A binder for this site on a bacterial PqqD family protein has to satisfy two kinds of chemistry at once. A helix and a neighbouring strand present greasy leucine and phenylalanine side chains, which favor burial, right beside charged groups that need water or a polar partner. The design here was a nanobody, and every structure and change in binding described below was computed, with none measured in an experiment.

The target sequence: MQLTDTTTIPPQVMTRTVGNEMVILDLASGTYFGLDPVGARIWALMGEGRTLAEICDQMLEEYEVTREALEADALRLAGELEAQGLIRVRSDS

The starting nanobody: QVQLVESGGGLVQAGGSLRLSCAASGSTNPIKRMGWYRQAPGKQRELVAAIDDGGRITYADSVKGRFTLSRDNAKNTVYLQMNSLKPEDTAVYYCNVRASMHYWGQGTQVTVSS

Backbone model:
Amino acid sequence: MQLTDTTTIPPQVMTRTVGNEMVILDLASGTYFGLDPVGARIWALMGEGRTLAEICDQMLEEYEVTREALEADALRLAGELEAQGLIRVRSDS
Amino acid sequence: QVQLVESGGGLVQAGGSLRLSCAASGSTNPIKRMGWYRQAPGKQRELVAAIDDGGRITYADSVKGRFTLSRDNAKNTVYLQMNSLKPEDTAVYYCNVRASMHYWGQGTQVTVSS
């Protein structure tokens, strides 16, 4: 997983916003997951087809956080999402 | 891939004790928080107890003094010791683990008979 990667969301993955958090349902497994507000924002921007670097560029305008911390958080979240099959990674974008 | 293994539920008389266990495996990211929620029939899921990565523990008011949460960091396991159990504690208890995502166990039934 690299900051230059983009991601796609498989069709069996459903989401629902609850307050400023998010619930993810994988219909294939019937498993639920949660995202806090920062994670939910990263997820929304992934759905727009942005690279992780572009997502971080946008979120630095919205959050008081260092670039280094945000990039680390985004890479960790993307890695967990990929490991659970909730996203697919595209490295050529 | 994160997996949660819950154990320790069951049927107990009021005033009795149970100990719940939840072991998290498969995570490569640091775990930020572990704990227990519960849901009684017809009720919303509620926090029971949780421990963060700094060791701070939060308890629901309804369980303070009766329940004790502890963590074995080497095993990524939390234990919920439930003493002085009341019929009102009857619920399905769910392990919750927070890393970058939030993960839920399948739930274990605790039934306290009067």

Residues are numbered sequentially along each chain, without an antibody numbering scheme. In the starting model, the nanobody's CDR3 loop ran from the target's strand at Phe33 and Gly34 across to the helix carrying Arg76, Leu77 and Glu80, which CDR1 also reached. Each candidate was built on the best design so far, called the working design.

The first candidate, H102Y in CDR3, increased predicted affinity. The binder's His102 had made a backbone-to-backbone hydrogen bond with the target's Gly34 and rested against Gly34 and Asp36. Tyrosine kept all of this. Its larger ring may have covered the strand better, though no new contact explained the gain. This became the working design.

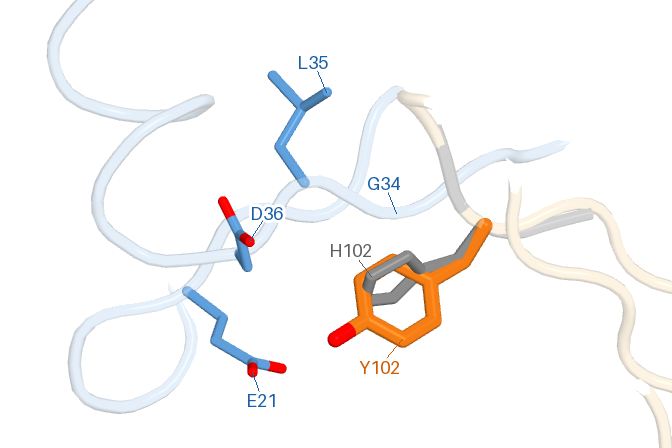
H102Y beside the target's Gly34, Leu35 and Asp36, with the old side chain gray, the new one orange and target residues blue. Each close-up shows one of several predicted models, with close polar atoms joined by dashes; the text counts only contacts that most of the models share.

T28G/S100T was expected to hurt badly, and the complex could no longer be modelled with confidence. In CDR1, Thr28 had only grazed the target's Glu80. In CDR3, Ser100 had lain against Leu77 and hydrogen bonded to Glu80 through both backbone and side chain. A branched threonine might have crowded that spot, or glycine might have loosened CDR1.

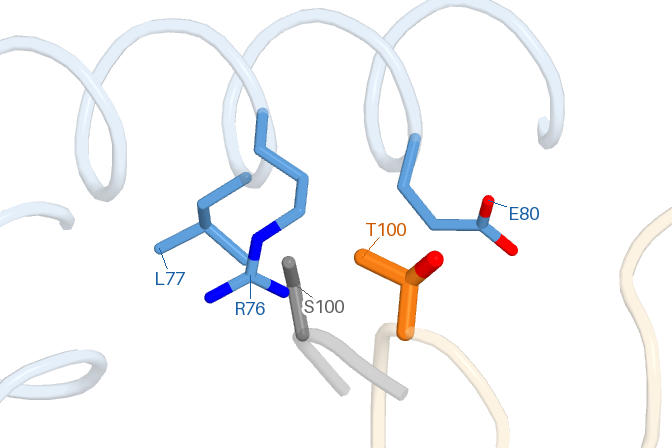
S100T with the target's Arg76, Leu77 and Glu80.

With A99H/S100N, predicted affinity was again much lower, and no reliable binding arrangement emerged. The binder's Ala99 had scarcely reached the target's Glu80. Adding a ring there while replacing the hydroxyl of Ser100 may have disturbed the loop's fit, but neither mutation could be singled out.

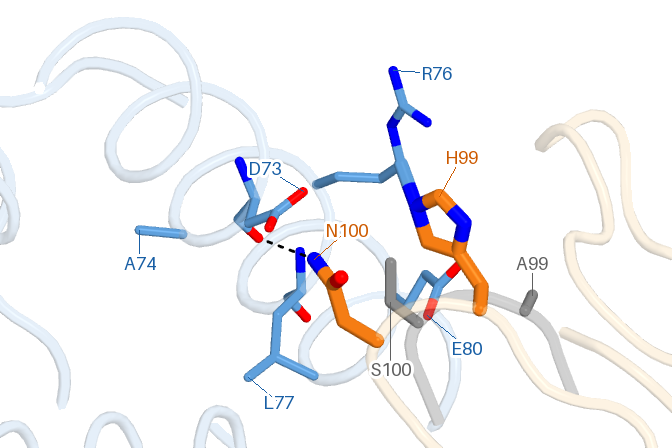
A99H/S100N near the target's Asp73, Leu77 and Glu80.

S100R/Y102K sharply decreased predicted affinity and left the nanobody's placement uncertain. It put long, positive side chains at both the helix and strand contacts of CDR3. The new arginine could have been repelled by the target's Arg76, while lysine gave up the ring that had covered Gly34.

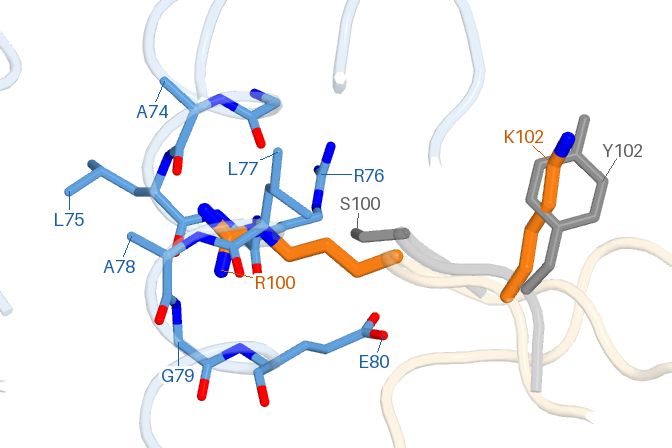
S100R/Y102K laid onto the earlier design's pose, by the target's Arg76, Leu77 and Glu80.

R98N was expected to hurt a great deal. Arg98, in CDR3, had formed a salt bridge with the target's Asp36. Asparagine is shorter and neutral, and the model found no convincing complex with it, suggesting that this charge pair helped anchor the loop.

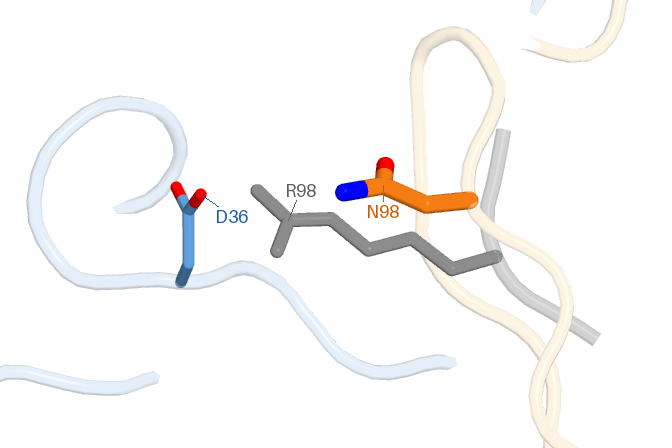
R98N and the target's Asp36.

Predicted affinity fell steeply for Y102F/Y103H, with no dependable structure to inspect. The binder's Tyr103 had leaned on the target's Phe33 and Gln84 and hydrogen bonded to Glu80. Histidine may have been too short to do both jobs, although Tyr102 lost its hydroxyl at the same time.

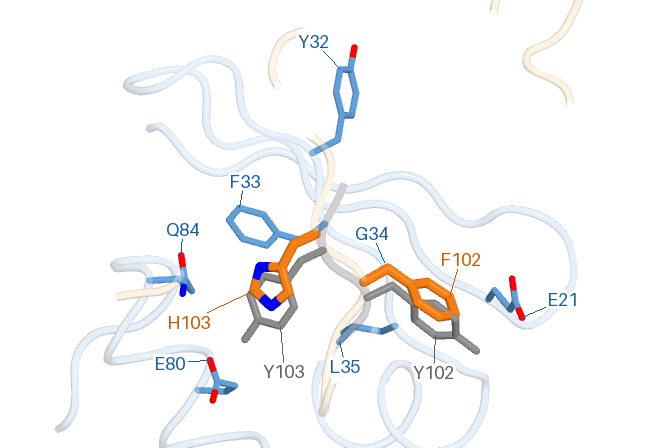
Y102F/Y103H among the target's Phe33, Gly34, Glu80 and Gln84.

S100N/Y102V also had far lower predicted affinity and an unresolved binding mode. Valine can in principle make the backbone bond to the target's Gly34, but offers less surface than tyrosine. Asparagine at binder position 100 had now appeared in two poor candidates, though never alone.

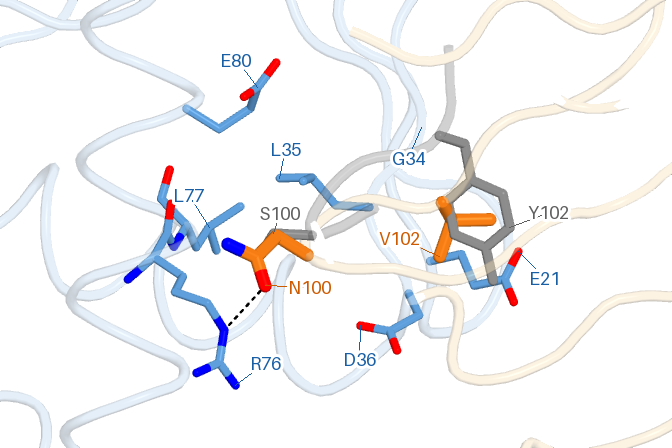
S100N/Y102V with the target's Gly34, Asp36, Leu77 and Glu80.

M101N brought a large decrease in predicted affinity. The binder's Met101 had nestled among the target's Phe33, Leu35, Leu81 and Leu86, with its backbone bonded to Glu80. Burying a polar amide in that oily pocket would be costly, a likely reason that no credible complex was found.

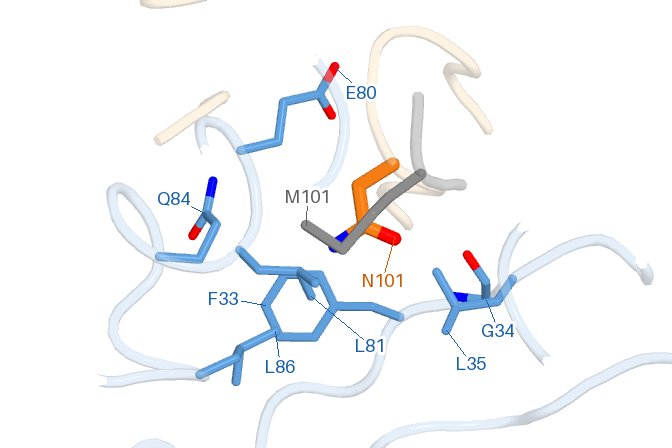
M101N laid onto the earlier design's pose, amid the target's Phe33, Leu35, Leu81 and Leu86.

M101I/Y103F was expected to hurt severely. Isoleucine still touched the target's Phe33 and Leu81, but no longer reached Leu35, Gln84 or Leu86. Phenylalanine kept the packing on Phe33 and Gln84 but, lacking a hydroxyl, lost the bond to Glu80. The binder's Arg98 salt bridge and Ser100 side-chain bond vanished too, so the disruption spread along the loop.

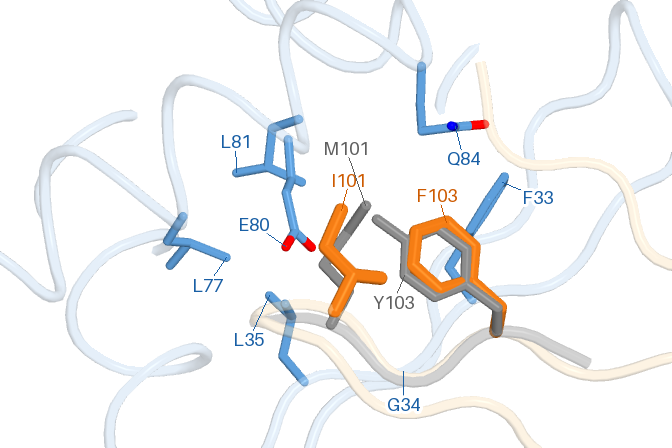
M101I/Y103F against the target's Phe33, Leu35, Glu80 and Leu81.

For R98K/A99L, predicted affinity was higher. Lysine preserved the salt bridge to the target's Asp36 and also packed against it, while leucine settled onto Glu80 where alanine had hardly touched. Either could have supplied the gain. Alongside R98N, this suggested that position 98 needed a positive charge with enough reach. Both mutations joined H102Y in the working design.

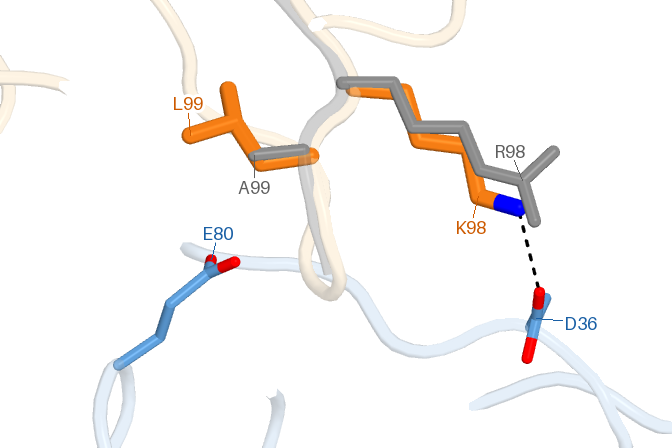
R98K/A99L beside the target's Asp36 and Glu80.

M101Y made predicted affinity much lower, and the model could not place the nanobody reliably. Tyrosine is broad and rigid and ends in a polar group, so it probably did not fit the target pocket that flexible methionine had filled.

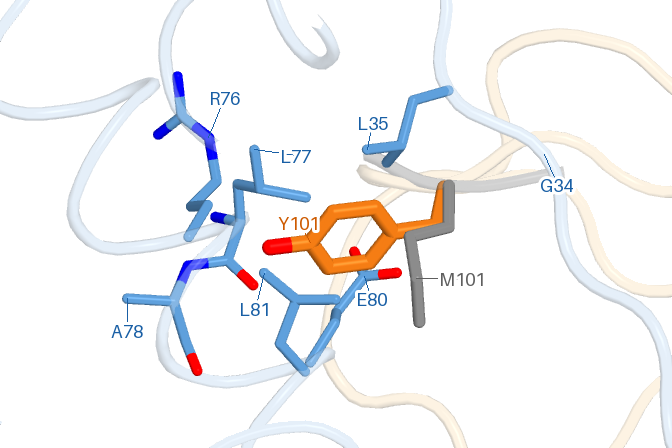
M101Y laid onto the earlier design's pose, near the target's Leu35, Leu77 and Leu81.

M101I/Y102N left predicted affinity about the same. Isoleucine again made a shallower fit in the pocket. Asparagine held the backbone bond to the target's Gly34 but lost the packing on Leu35 and Asp36 that Tyr102 had by then. The binder's Lys98 and Tyr103 also lost some packing, while its Val2 gained a backbone hydrogen bond to the target's Gln84, perhaps in compensation. Isoleucine was thus tolerable here, which cast suspicion on Y103F in the earlier pairing. The working design stayed unchanged.

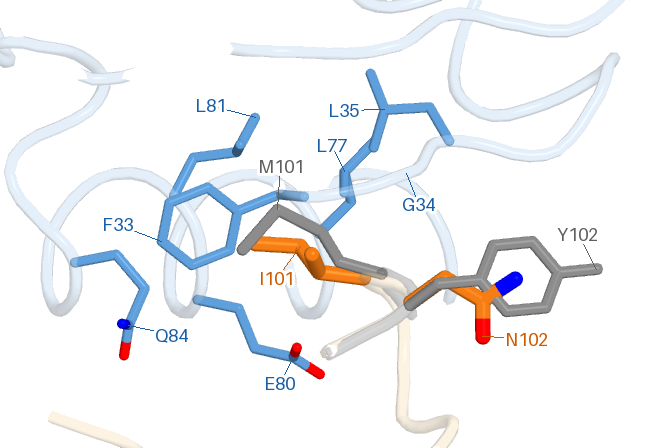
M101I/Y102N with the target's Phe33, Gly34, Leu35 and Leu81.

T28D/S100Q was expected to help. Neither threonine nor aspartate at position 28 made lasting contact with the target in this background. Glutamine gave up serine's side-chain bond to the target's Glu80, kept the backbone bond and the packing on Leu77, and extended to Arg76. The binder's Pro30 now met Arg76 as well. That added packing was a plausible cause, though the aspartate could have contributed indirectly. The working design took on both mutations.

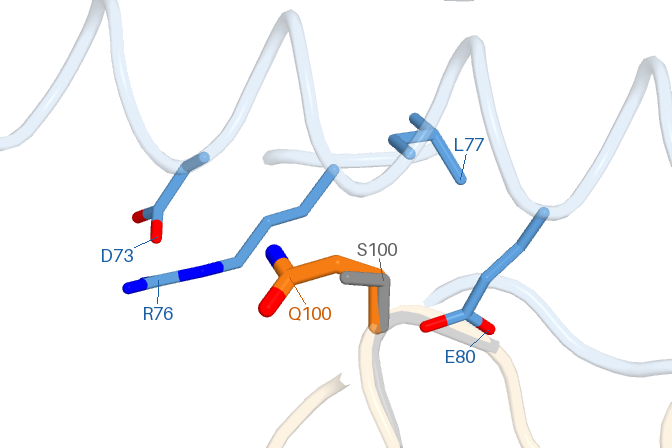
S100Q near the target's Asp73, Arg76, Leu77 and Glu80.

Predicted affinity dropped heavily with Q100K, which yielded no trustworthy complex. Glutamine had lain against the target's Arg76, so lysine would bring like charges together. Repulsion would also fit the earlier arginine result, though it could not explain the candidates with threonine or asparagine there.

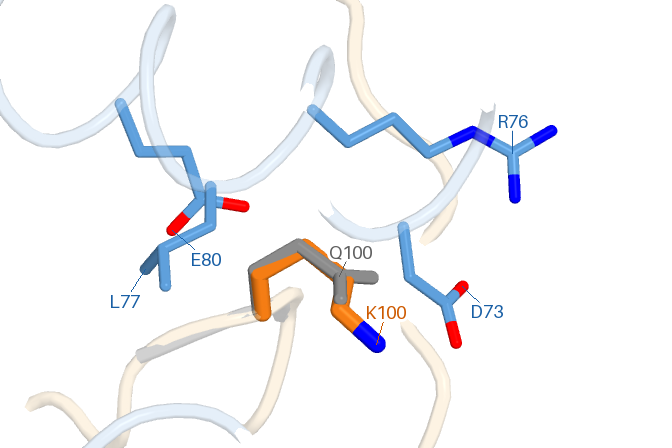
Q100K near the target's Asp73, Arg76 and Glu80.

N29T, in CDR1, decreased predicted affinity. The binder's Asn29 had hydrogen bonded to both Glu80 and the backbone of Arg76 on the target. Threonine still touched Arg76 but made neither bond, and Pro30 lost its contact. A new hydrogen bond from the binder's Gln100 to the target's Asp73 apparently did not make up the difference.

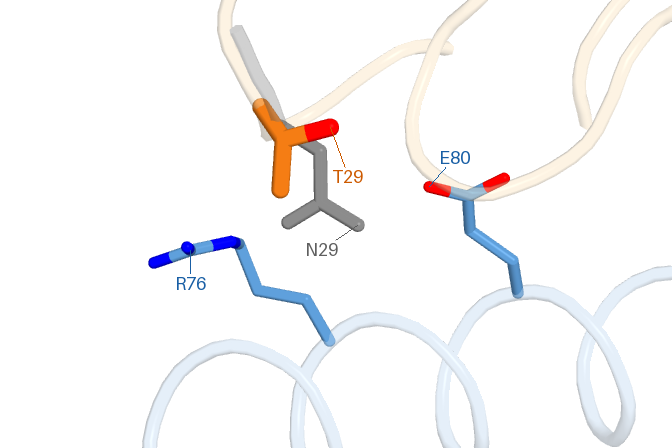
N29T with the target's Arg76 and Glu80.

Y102F/Y103E was expected to hurt greatly, and its binding geometry was left in doubt. Glutamate removed the ring that had sat on the target's Phe33 and put a negative charge near Glu80. That seemed the likelier problem, but Y102F was never tested alone.

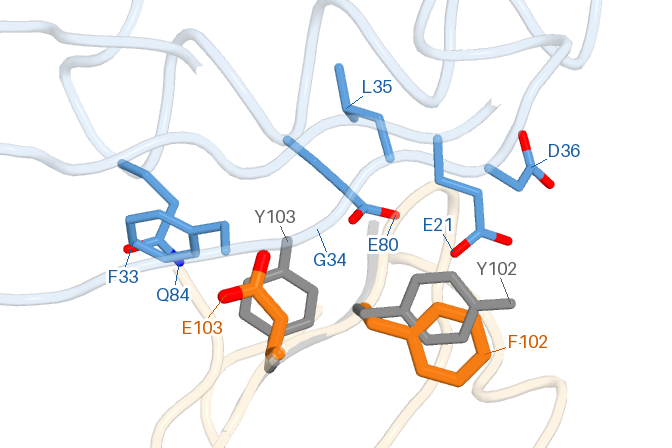
Y102F/Y103E laid onto the earlier design's pose, by the target's Phe33, Gly34 and Glu80.

With N29V, predicted affinity was far lower. Valine kept no stable contact with the target, and the binder's Pro30 again came away from Arg76. Valine is shaped like threonine but wholly nonpolar, so the two results suggested that this spot depended on the reach and hydrogen bonding of asparagine's amide.

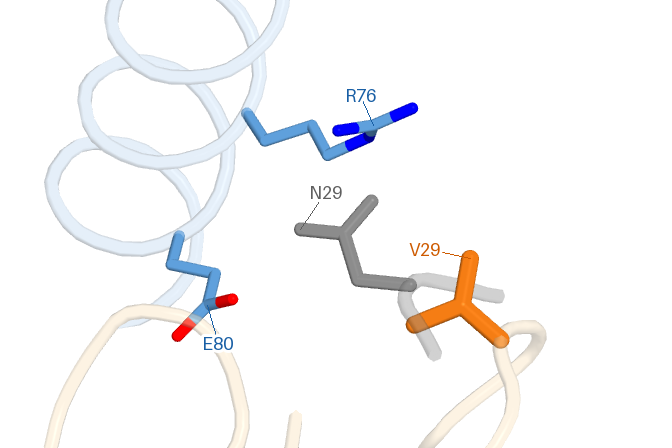
N29V with the target's Arg76 and Glu80.

L99K/Y103Q decreased predicted affinity by a wide margin and gave no well-defined complex. Lysine replaced the leucine resting on the target's Glu80, and any attraction to that acid was not enough. Glutamine can donate a hydrogen bond but lacks tyrosine's ring for Phe33. The two effects could not be separated.

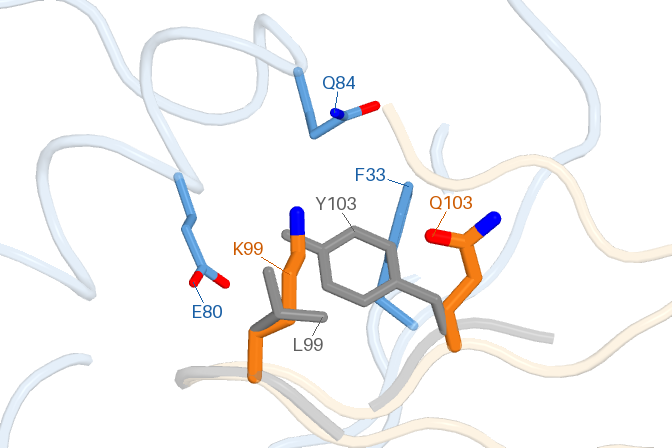
L99K/Y103Q near the target's Phe33, Glu80 and Gln84.

The best design overall carried T28D/R98K/A99L/S100Q/H102Y. Its predicted affinity was far higher than that of the starting nanobody, and its interface was modelled with confidence.

Its sequence: QVQLVESGGGLVQAGGSLRLSCAASGSDNPIKRMGWYRQAPGKQRELVAAIDDGGRITYADSVKGRFTLSRDNAKNTVYLQMNSLKPEDTAVYYCNVKLQMYYWGQGTQVTVSS

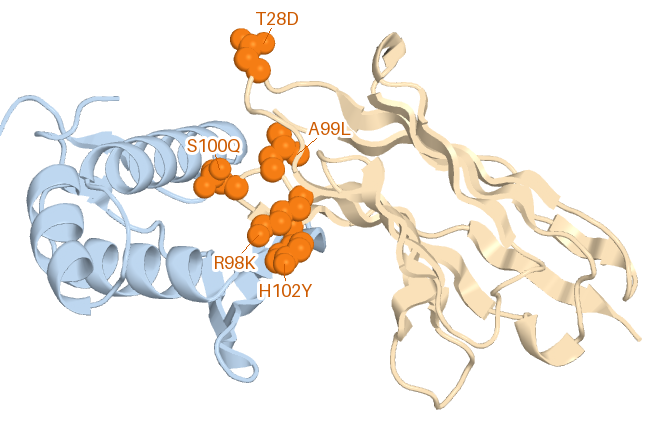
The final complex, with the target pale blue, the binder pale orange and side chains that differ from the start as orange spheres.

The predictions favor a binder that fills the target's Phe33, Leu35, Leu81 and Leu86 pocket with a nonpolar, nonaromatic side chain at position 101. Methionine reached furthest, isoleucine was tolerated in one setting, and asparagine and tyrosine fared badly. They also favor surrounding the target's Glu80 with hydrogen bond donors: the binder's Asn29, the hydroxyl of Tyr103 and the backbone at positions 100 and 101. Every candidate that replaced Tyr103 did poorly, although each carried a second mutation.

On the strand side, the predictions favor a long positive residue at 98 for the target's Asp36, and a backbone bond from 102 to Gly34, with tyrosine preferred over histidine. Leucine at 99 and neutral glutamine at 100 suited the helix, each as part of a pair of mutations. The changes they argue against are a positive charge at 100 beside the target's Arg76, loss of the charge at 98, and threonine or valine in place of Asn29.